Designing a minibinder for a Planomonospora anti-sigma factor antagonist

The target is an anti-sigma factor antagonist from Planomonospora: MTPAPGRTPAFTASAGLHDDAVIVRAIGELDLAAAPILREQVERIWALPEVAVLIMDLSELTFCDSTGLSVLVAALRRSRERGTRFLLAGVGGRLARILALTGLDEAFTRYPDVTTALQAAAGRSAQRDGDRASGPDAAPAGAP

The starting design is a minibinder of 94 residues: RRLVWFVAPLPDIRRRLREVLEIDLELFEEMRRHYRRKGKERAEEVVEEIIDILREIIEQLDEEDFEDMSDEELVEHVREYMRYIDALIEELRA

The two are predicted to dock like this:
Amino acid sequence: MTPAPGRTPAFTASAGLHDDAVIVRAIGELDLAAAPILREQVERIWALPEVAVLIMDLSELTFCDSTGLSVLVAALRRSRERGTRFLLAGVGGRLARILALTGLDEAFTRYPDVTTALQAAAGRSAQRDGDRASGPDAAPAGAP
Amino acid sequence: RRLVWFVAPLPDIRRRLREVLEIDLELFEEMRRHYRRKGKERAEEVVEEIIDILREIIEQLDEEDFEDMSDEELVEHVREYMRYIDALIEELRA
Repeated sequence: MTPAPGRTPAFTASAGLHDDAVIVRAIGELDLAAAPILREQVERIWALPEVAVLIMDLSELTFCDSTGLSVLVAALRRSRERGTRFLLAGVGGRLARILALTGLDEAFTRYPDVTTALQAAAGRSAQRDGDRASGPDAAPAGAP
Repeated sequence: RRLVWFVAPLPDIRRRLREVLEIDLELFEEMRRHYRRKGKERAEEVVEEIIDILREIIEQLDEEDFEDMSDEELVEHVREYMRYIDALIEELRA
């Protein structure tokens, strides 16, 4: 096992694929120093073919400033150009406040967590027997 | 299936910071136009101050004194301005 450098980064952004969704997990402080890191990861996603959904998991953010917000808005804009659904998961704390103060909270589709976002992303395309909904345990308009 | 991506060090931090600050400037310029159309004069004034700060930071990145700063010193210097911008954003509560 090769030891990592003697420092833990203050911010990390990692990406994983789940079906046809890319999940980017942002951990730590999304500020001036970190915003370029997130921007670069998102740019790499735009280089991938056929990304139907991008989920930004923000549940482990501990801070966000306007540069972090601006990267998210740029990603949203780019996602619209590409026809990619862009979903935020786990928005809270400072980011939720900044979104409200700037009037941008309605611009993003948000879910409480990645699991819920994945369910929403899958619900549109995963239902192949949508005319079978019945009873209270099965949602009338398309159960997962 | 997973995509495995390297977490690469950020080369040329000055250029990367400039790029992000320019994205931030574009956002606030759009917000200024929005508030102007809505007649929200206080919000427009606050956003104009944010824009002025962002422009000053971006210009400072080209100045000789800033070229001599270490990456850590540069980031901390700009971070102080970002704290002031954060405080101005709180004034948009209206």

All structures and binding outcomes here come from computed models of the complex, and none is measured.

The starting design is our first baseline. Its Arg16, in helix 1, packs against target Pro36 and forms a salt bridge with Glu40, close to the like charge of Arg39. Should a mutant with isoleucine in place of Arg16 bind less well? Yes, it is predicted to bind worse, so the baseline stays. Isoleucine touches target Pro36 and Arg39 but cannot pair with Glu40. The salt bridge is probably worth more than the relief from repulsion.

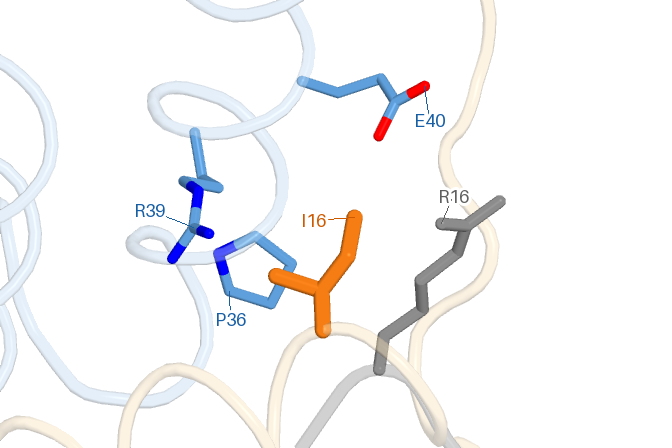
Isoleucine in place of Arg16, with the old side chain gray, the new one orange, and target Pro36, Arg39 and Glu40 blue. Here and below, any dashes link polar atoms that lie close in one sampled model; a bond that most other predictions lack is treated as absent in the text.

In the binder's opening loop, Arg1 rests on target Leu17, and Phe6 grazes target Gln41 and Arg44. What would you expect from phenylalanine in place of Arg1 and leucine in place of Phe6? Predicted binding is far weaker. The mutant cannot be placed reliably on the target, so no contacts tell us which swap is responsible.

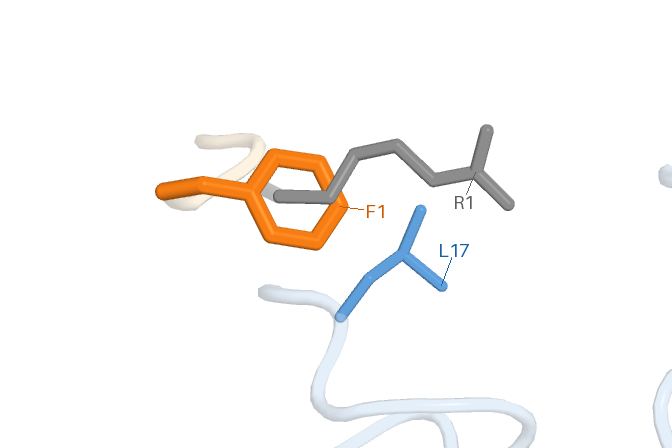
Phenylalanine in place of Arg1, with target Leu17.

In helix 1, binder Glu19 pairs with target Arg39, while binder Asp24 hydrogen-bonds to target Ser66 and Ser70 and touches Thr67. How would binding shift with aspartate in place of Glu19 and leucine in place of Asp24? It is predicted to weaken greatly, with no dependable bound arrangement. Leucine's side chain cannot hydrogen-bond to the serines, a plausible cause, though the shorter acid at 19 may contribute.

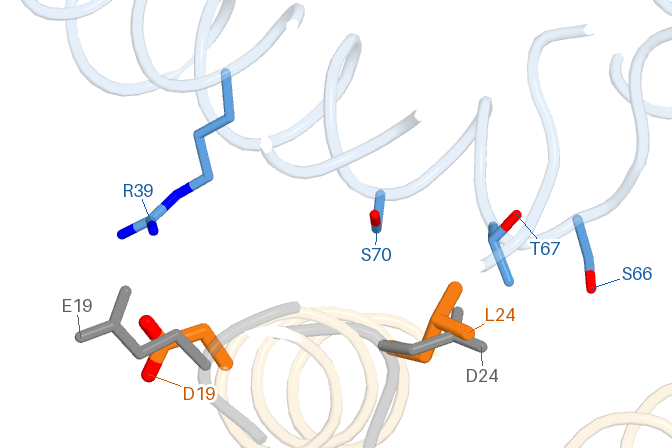
Leucine in place of Asp24 and aspartate in place of Glu19, with target Arg39, Ser66, Thr67 and Ser70.

Binder Glu30, in helix 1, forms a salt bridge with target Arg77, and binder Val75, in helix 4, skims target Leu32 and Ala33. Where should a mutant with aspartate in place of Glu30 and arginine in place of Val75 rank? Far below the baseline in predicted binding, and its position on the target is uncertain. Shortening the acid could strain the salt bridge, and a bulky charge may suit the nonpolar patch poorly.

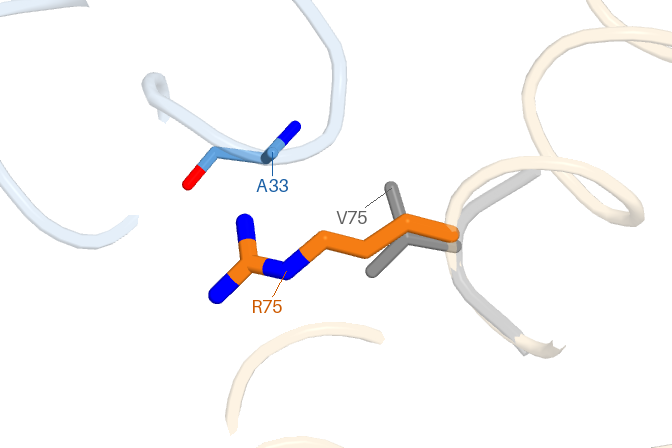
Arginine in place of Val75, laid onto the earlier design's pose, with target Ala33.

Binder Tyr35, in helix 1, lightly touches target Leu101 and Thr102, while binder Glu90, in helix 4, packs and pairs with target Arg97. What do phenylalanine in place of Tyr35 and aspartate in place of Glu90 do to the complex? They strengthen it in the prediction, and both enter the baseline. Phe35 remains a marginal contact, but Asp90 forms salt bridges with target Arg94 and Arg97. Binder Asp86 gains a backbone hydrogen bond to target Arg94, binder Arg1 pairs with target Asp19, and binder Ile23 meets target Arg39. The richer network around Arg94 may explain the gain, though neither swap is tested alone.

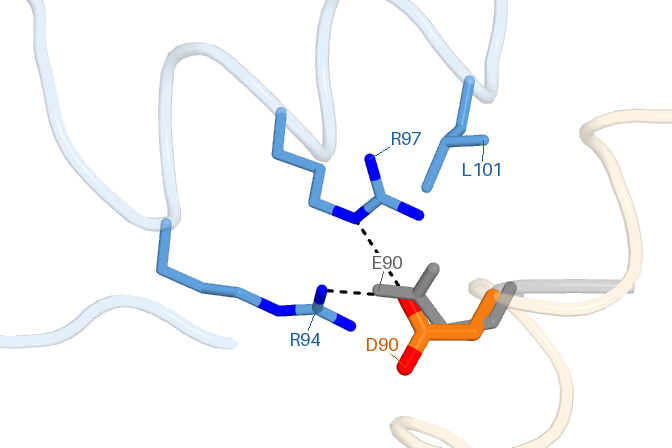
Aspartate in place of Glu90, with target Arg94, Arg97 and Leu101.

Binder Ile23, in helix 1, now lies against target Arg39 and Ser70, and binder Asp90 bridges target Arg94 and Arg97. Do aspartate in place of Ile23 and glutamate in place of Asp90 make the association less stable? Yes, modelled stability falls. Asp23 trades packing for a salt bridge with target Arg39, and Glu90 pairs only with target Arg97. Hydrogen bonds from binder Asp24 to target Ser70 and from binder Asp86 to target Arg94 disappear. These losses seem to outweigh the new charge pair.

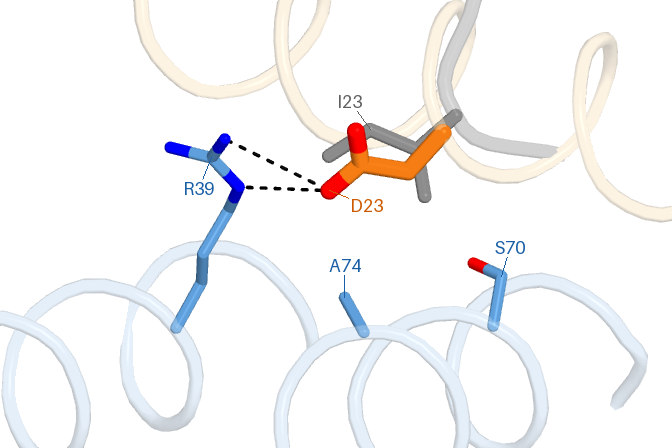
Aspartate in place of Ile23, with target Arg39, Ser70 and Ala74.

Leu10, in a binder loop, covers target Pro36 and Ile37. Asp86, in helix 4, holds target Arg94 through a salt bridge and a backbone hydrogen bond. Should a mutant with glutamine in place of Leu10 and asparagine in place of Asp86 bind less well? Yes, it is expected to bind worse. Gln10 finds no lasting contact. Asn86 keeps the hydrogen bond and touches target Asp65, and binder Arg93 reaches target Leu101, but the salt bridge is gone. Lost charge, lost nonpolar packing or both could be responsible.

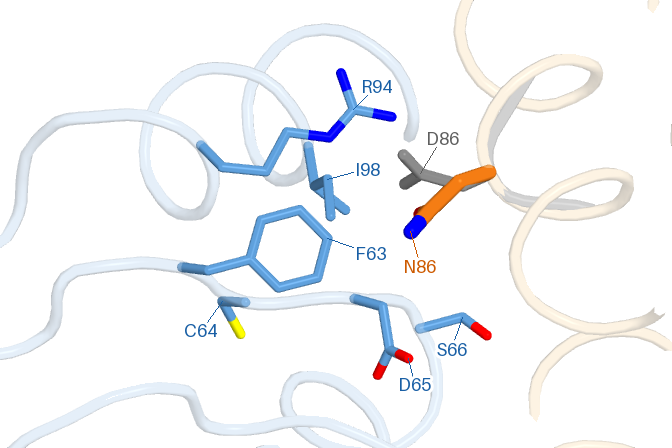
Asparagine in place of Asp86, with target residues including Asp65, Arg94 and Ile98.

Binder Val20, in helix 1, sits on target Ala35, Pro36 and Thr67, and binder Met82, in helix 4, on target Leu32 and Thr67. What would you expect from isoleucine in place of Val20 and valine in place of Met82? Predicted binding is about the same, and the baseline stays. Ile20 adds target Arg39, while Val82 exchanges target Leu32 for Asp65. Other contacts come and go, so gains and losses may cancel.

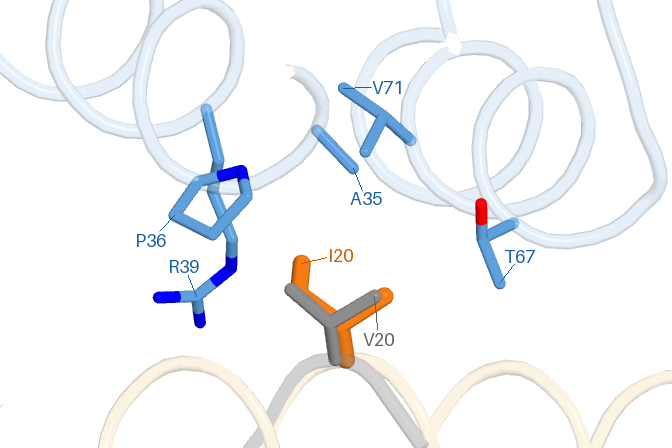
Isoleucine in place of Val20, with target Ala35, Pro36, Arg39, Thr67 and Val71.

Binder Leu10 contacts target Pro36 and Ile37, and binder Leu92, in helix 4, contacts target Leu101. How would binding shift with serine in place of Leu10 and phenylalanine in place of Leu92? It is predicted to weaken sharply, and no trustworthy complex emerges. Serine may offer too little nonpolar surface, or the ring may crowd its site.

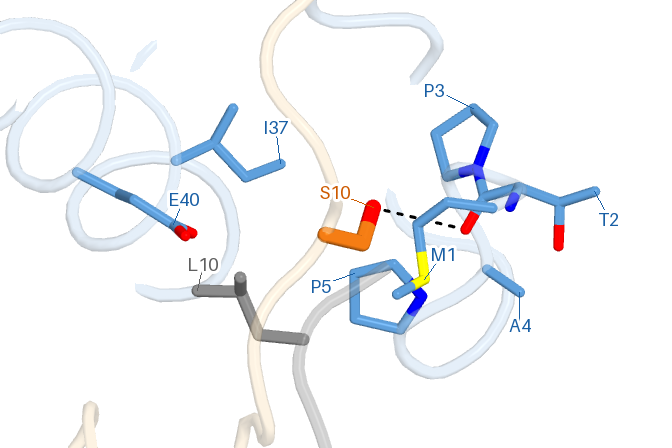
Serine in place of Leu10, with target residues including Ile37 and Glu40.

Binder Phe35 only brushes target Leu101 and Thr102, whereas binder Leu10 packs against target Pro36 and Ile37. Where should a mutant with glutamine in place of Leu10 and leucine in place of Phe35 rank? Far below the baseline in computed binding, with no reliable placement. A polar residue at 10 is again a suspect, although the ring at 35 might support the binder's own fold.

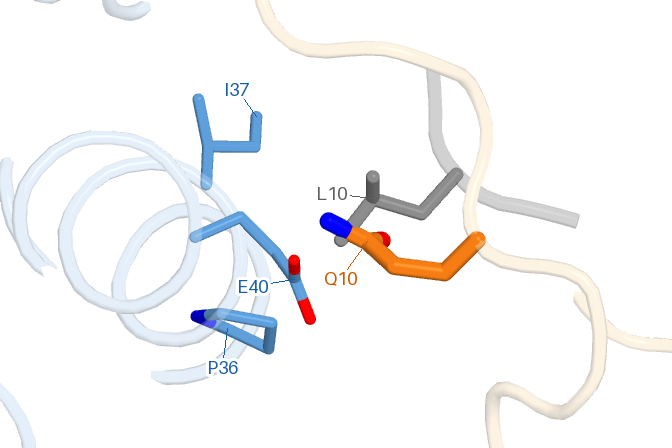
Glutamine in place of Leu10, with target Pro36, Ile37 and Glu40.

Binder Asp24 nestles among target Ser66, Thr67 and Ser70, hydrogen-bonding to the serines. What does methionine in place of Asp24 do to the complex? It weakens the modelled complex greatly, leaving the binding arrangement unresolved. This lone swap suggests that the hydroxyl-rich patch prefers a short hydrogen-bond acceptor to a long nonpolar chain.

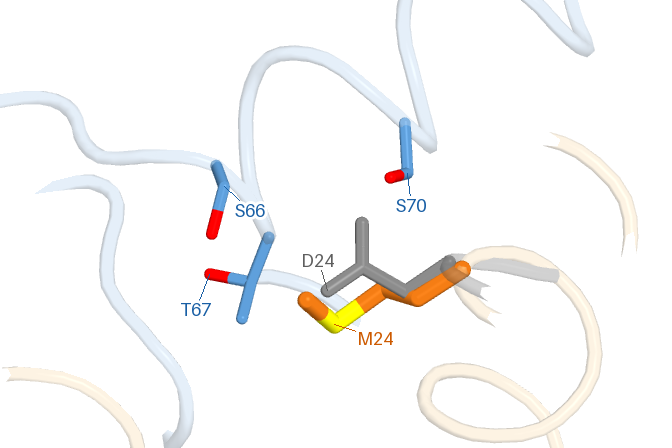
Methionine in place of Asp24, with target Ser66, Thr67 and Ser70.

Val7, in the binder's opening loop, hardly reaches target Ile37 and Gln41, while binder Asp24 bonds to target Ser66 and Ser70. Do tyrosine in place of Val7 and glutamine in place of Asp24 make the association less stable? Yes, far less stable in the prediction. Tyr7 makes no consistent contact, and Gln24 keeps the packing and the bond to target Ser66 but not the bond to Ser70. Binder Arg1, Leu21 and Ile89 lose target Asp19, Leu32 and Leu101, respectively. Polarity alone may not replace aspartate's length and charge, though tyrosine could share the blame.

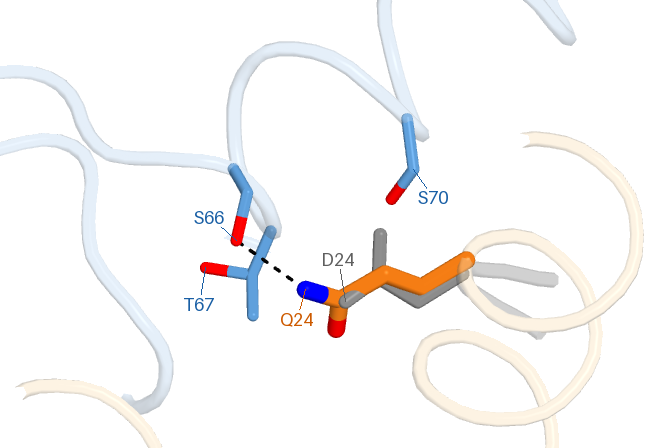
Glutamine in place of Asp24, with target Ser66, Thr67 and Ser70.

Binder Leu27, in helix 1, fits against target Leu69, Ser70 and Val73, and binder Asp90 pairs with target Arg94 and Arg97. Should a mutant with glutamine in place of Leu27 and leucine in place of Asp90 bind less well? Yes, it is predicted to bind far worse. Gln27 loses target Leu69, Leu90 merely grazes target Arg97 and Leu101, and binder Asp86 loses its backbone hydrogen bond to target Arg94. Both swaps look mismatched, with an amide facing nonpolar residues and a hydrocarbon facing positive charges.

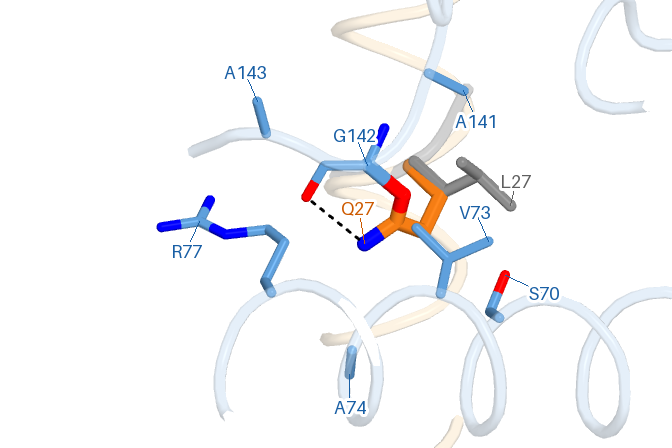
Glutamine in place of Leu27, with target residues including Ser70, Val73, Ala74 and Arg77.

Binder Leu10 lies on target Pro36 and Ile37, and binder Asp24 engages target Ser66, Thr67 and Ser70. How would binding shift with methionine in place of both Leu10 and Asp24? It is expected to weaken greatly, and the mutant has no convincing bound position. Methionine at 24 does comparable harm alone, so this says little about position 10.

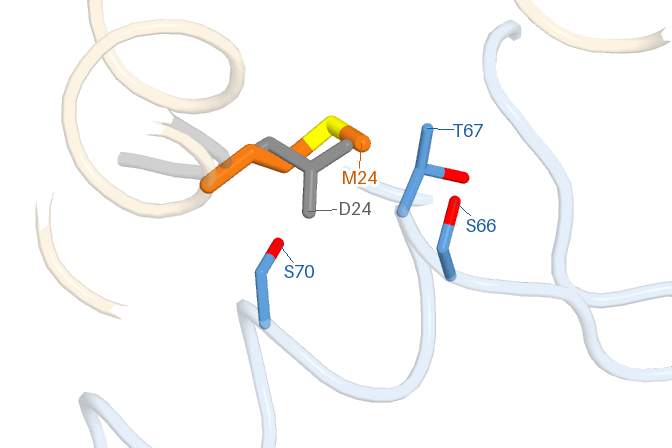
Methionine in place of Asp24, shown with target Ser66, Thr67 and Ser70.

Binder Met82 spans target Leu32 and Thr67. Where should a mutant with leucine in place of Met82 rank? Below the baseline in predicted binding. Leucine touches the same residues, while binder Arg1 loses its salt bridge with target Asp19. The contacts do not clearly explain the drop; perhaps flexible, unbranched methionine fits more comfortably.

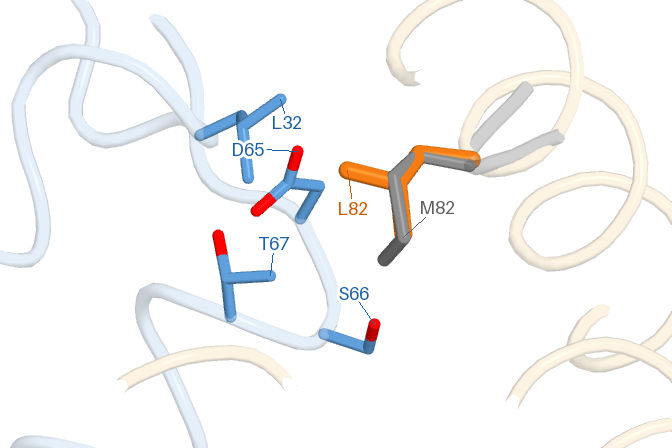
Leucine in place of Met82, with target Leu32, Asp65, Ser66 and Thr67.

Binder Val78, in helix 4, also touches target Leu32. What does leucine in place of Val78 do to the complex? It strengthens the predicted complex and joins the baseline. Leu78 still meets target Leu32, binder Leu10 adds target Glu40, and binder Arg1 moves from target Asp19 to Leu17. The longer side chain may fill the space beside Leu32 more snugly.

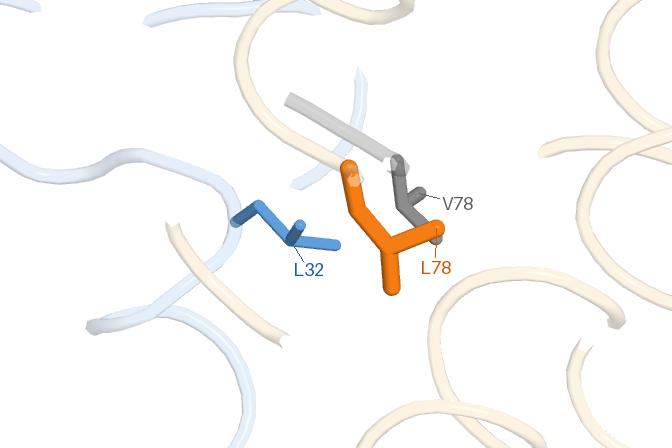
Leucine in place of Val78, with target Leu32.

In this baseline, Asp24 still hydrogen-bonds to target Ser66 and Ser70 and touches Thr67. Does methionine in place of Asp24 make the association less stable here? Yes, computed stability falls. This time methionine settles against the same residues, but without hydrogen bonds, which probably accounts for the decline. Binder Arg1, Leu10 and Val20 also lose target Leu17, Glu40 and Thr67, respectively.

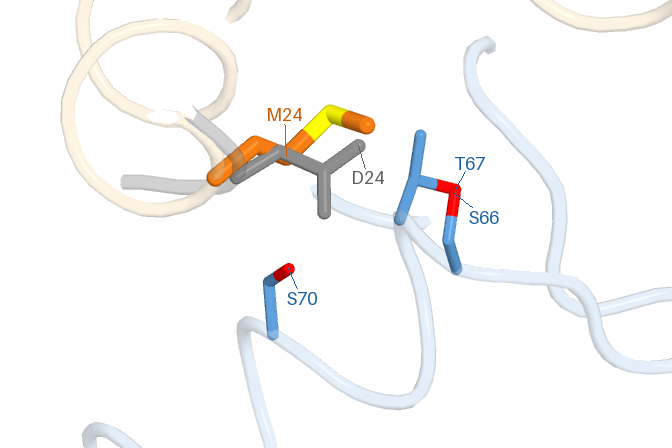
Methionine in place of Asp24, alongside target Ser66, Thr67 and Ser70.

Binder Ile23 touches target Arg39 and Ser70, and binder Arg93, in helix 4, lies near the like charge of target Arg97. What would you expect from tryptophan in place of Ile23 and phenylalanine in place of Arg93? Predicted binding weakens, so neither swap is kept. Trp23 adds target Val71 and Ala74, Phe93 meets target Arg97, Ile98 and Leu101, and binder His34 engages target Leu101 and Thr102. However, binder Asp24 loses its hold on target Ser70, and binder Leu27 leaves target Val73. The bulky rings seem to gain contacts at the expense of more valuable ones.

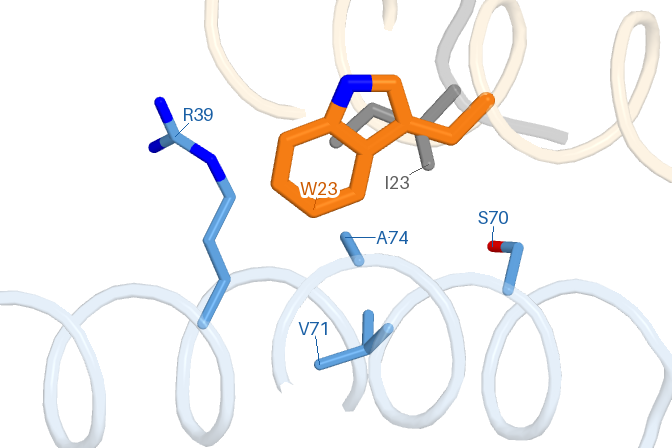
Tryptophan in place of Ile23, with target Arg39, Ser70, Val71 and Ala74.

The best design carries phenylalanine in place of Tyr35, leucine in place of Val78 and aspartate in place of Glu90. Its interface is modelled with confidence, and it is predicted to bind far better than the start: RRLVWFVAPLPDIRRRLREVLEIDLELFEEMRRHFRRKGKERAEEVVEEIIDILREIIEQLDEEDFEDMSDEELVEHLREYMRYIDALIDELRA

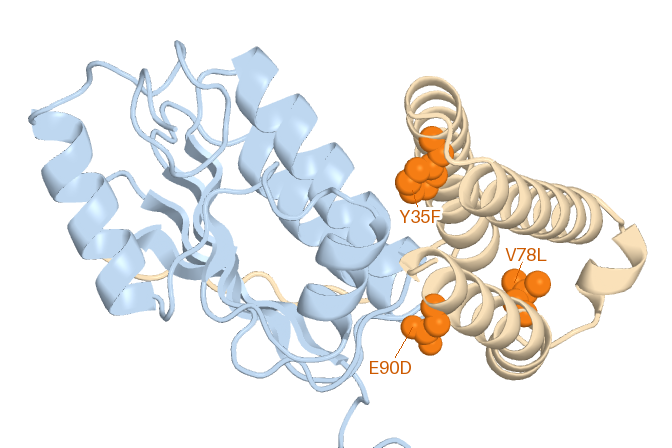
The whole final complex, with the target pale blue, the binder pale orange and side chains that differ from the start as orange spheres.

The predictions favor a binder that meets this target with helices 1 and 4, while its opening loop makes backbone hydrogen bonds with target Ala15 and Gly16. The clearest preference is for aspartate at binder position 24, bonded to target Ser66 and Ser70. Around it belong moderately sized nonpolar side chains at binder positions 20, 23 and 27, with leucine at 10 covering target Pro36 and Ile37. Against target Leu32, single swaps favor leucine over valine at 78 and methionine over leucine at 82.

The favored designs also match charges: binder Arg16 with target Glu40, binder Glu30 with target Arg77, and binder Asp86 and Asp90 with target Arg94. Of these, only Arg16 is tested alone, and the evidence at 10, 20, 23 and 27 likewise comes from paired swaps. The predictions argue against removing these charges, replacing Asp24, putting polar side chains at 10, 23 or 27, and adding bulk that costs Asp24 its hydrogen bond to target Ser70.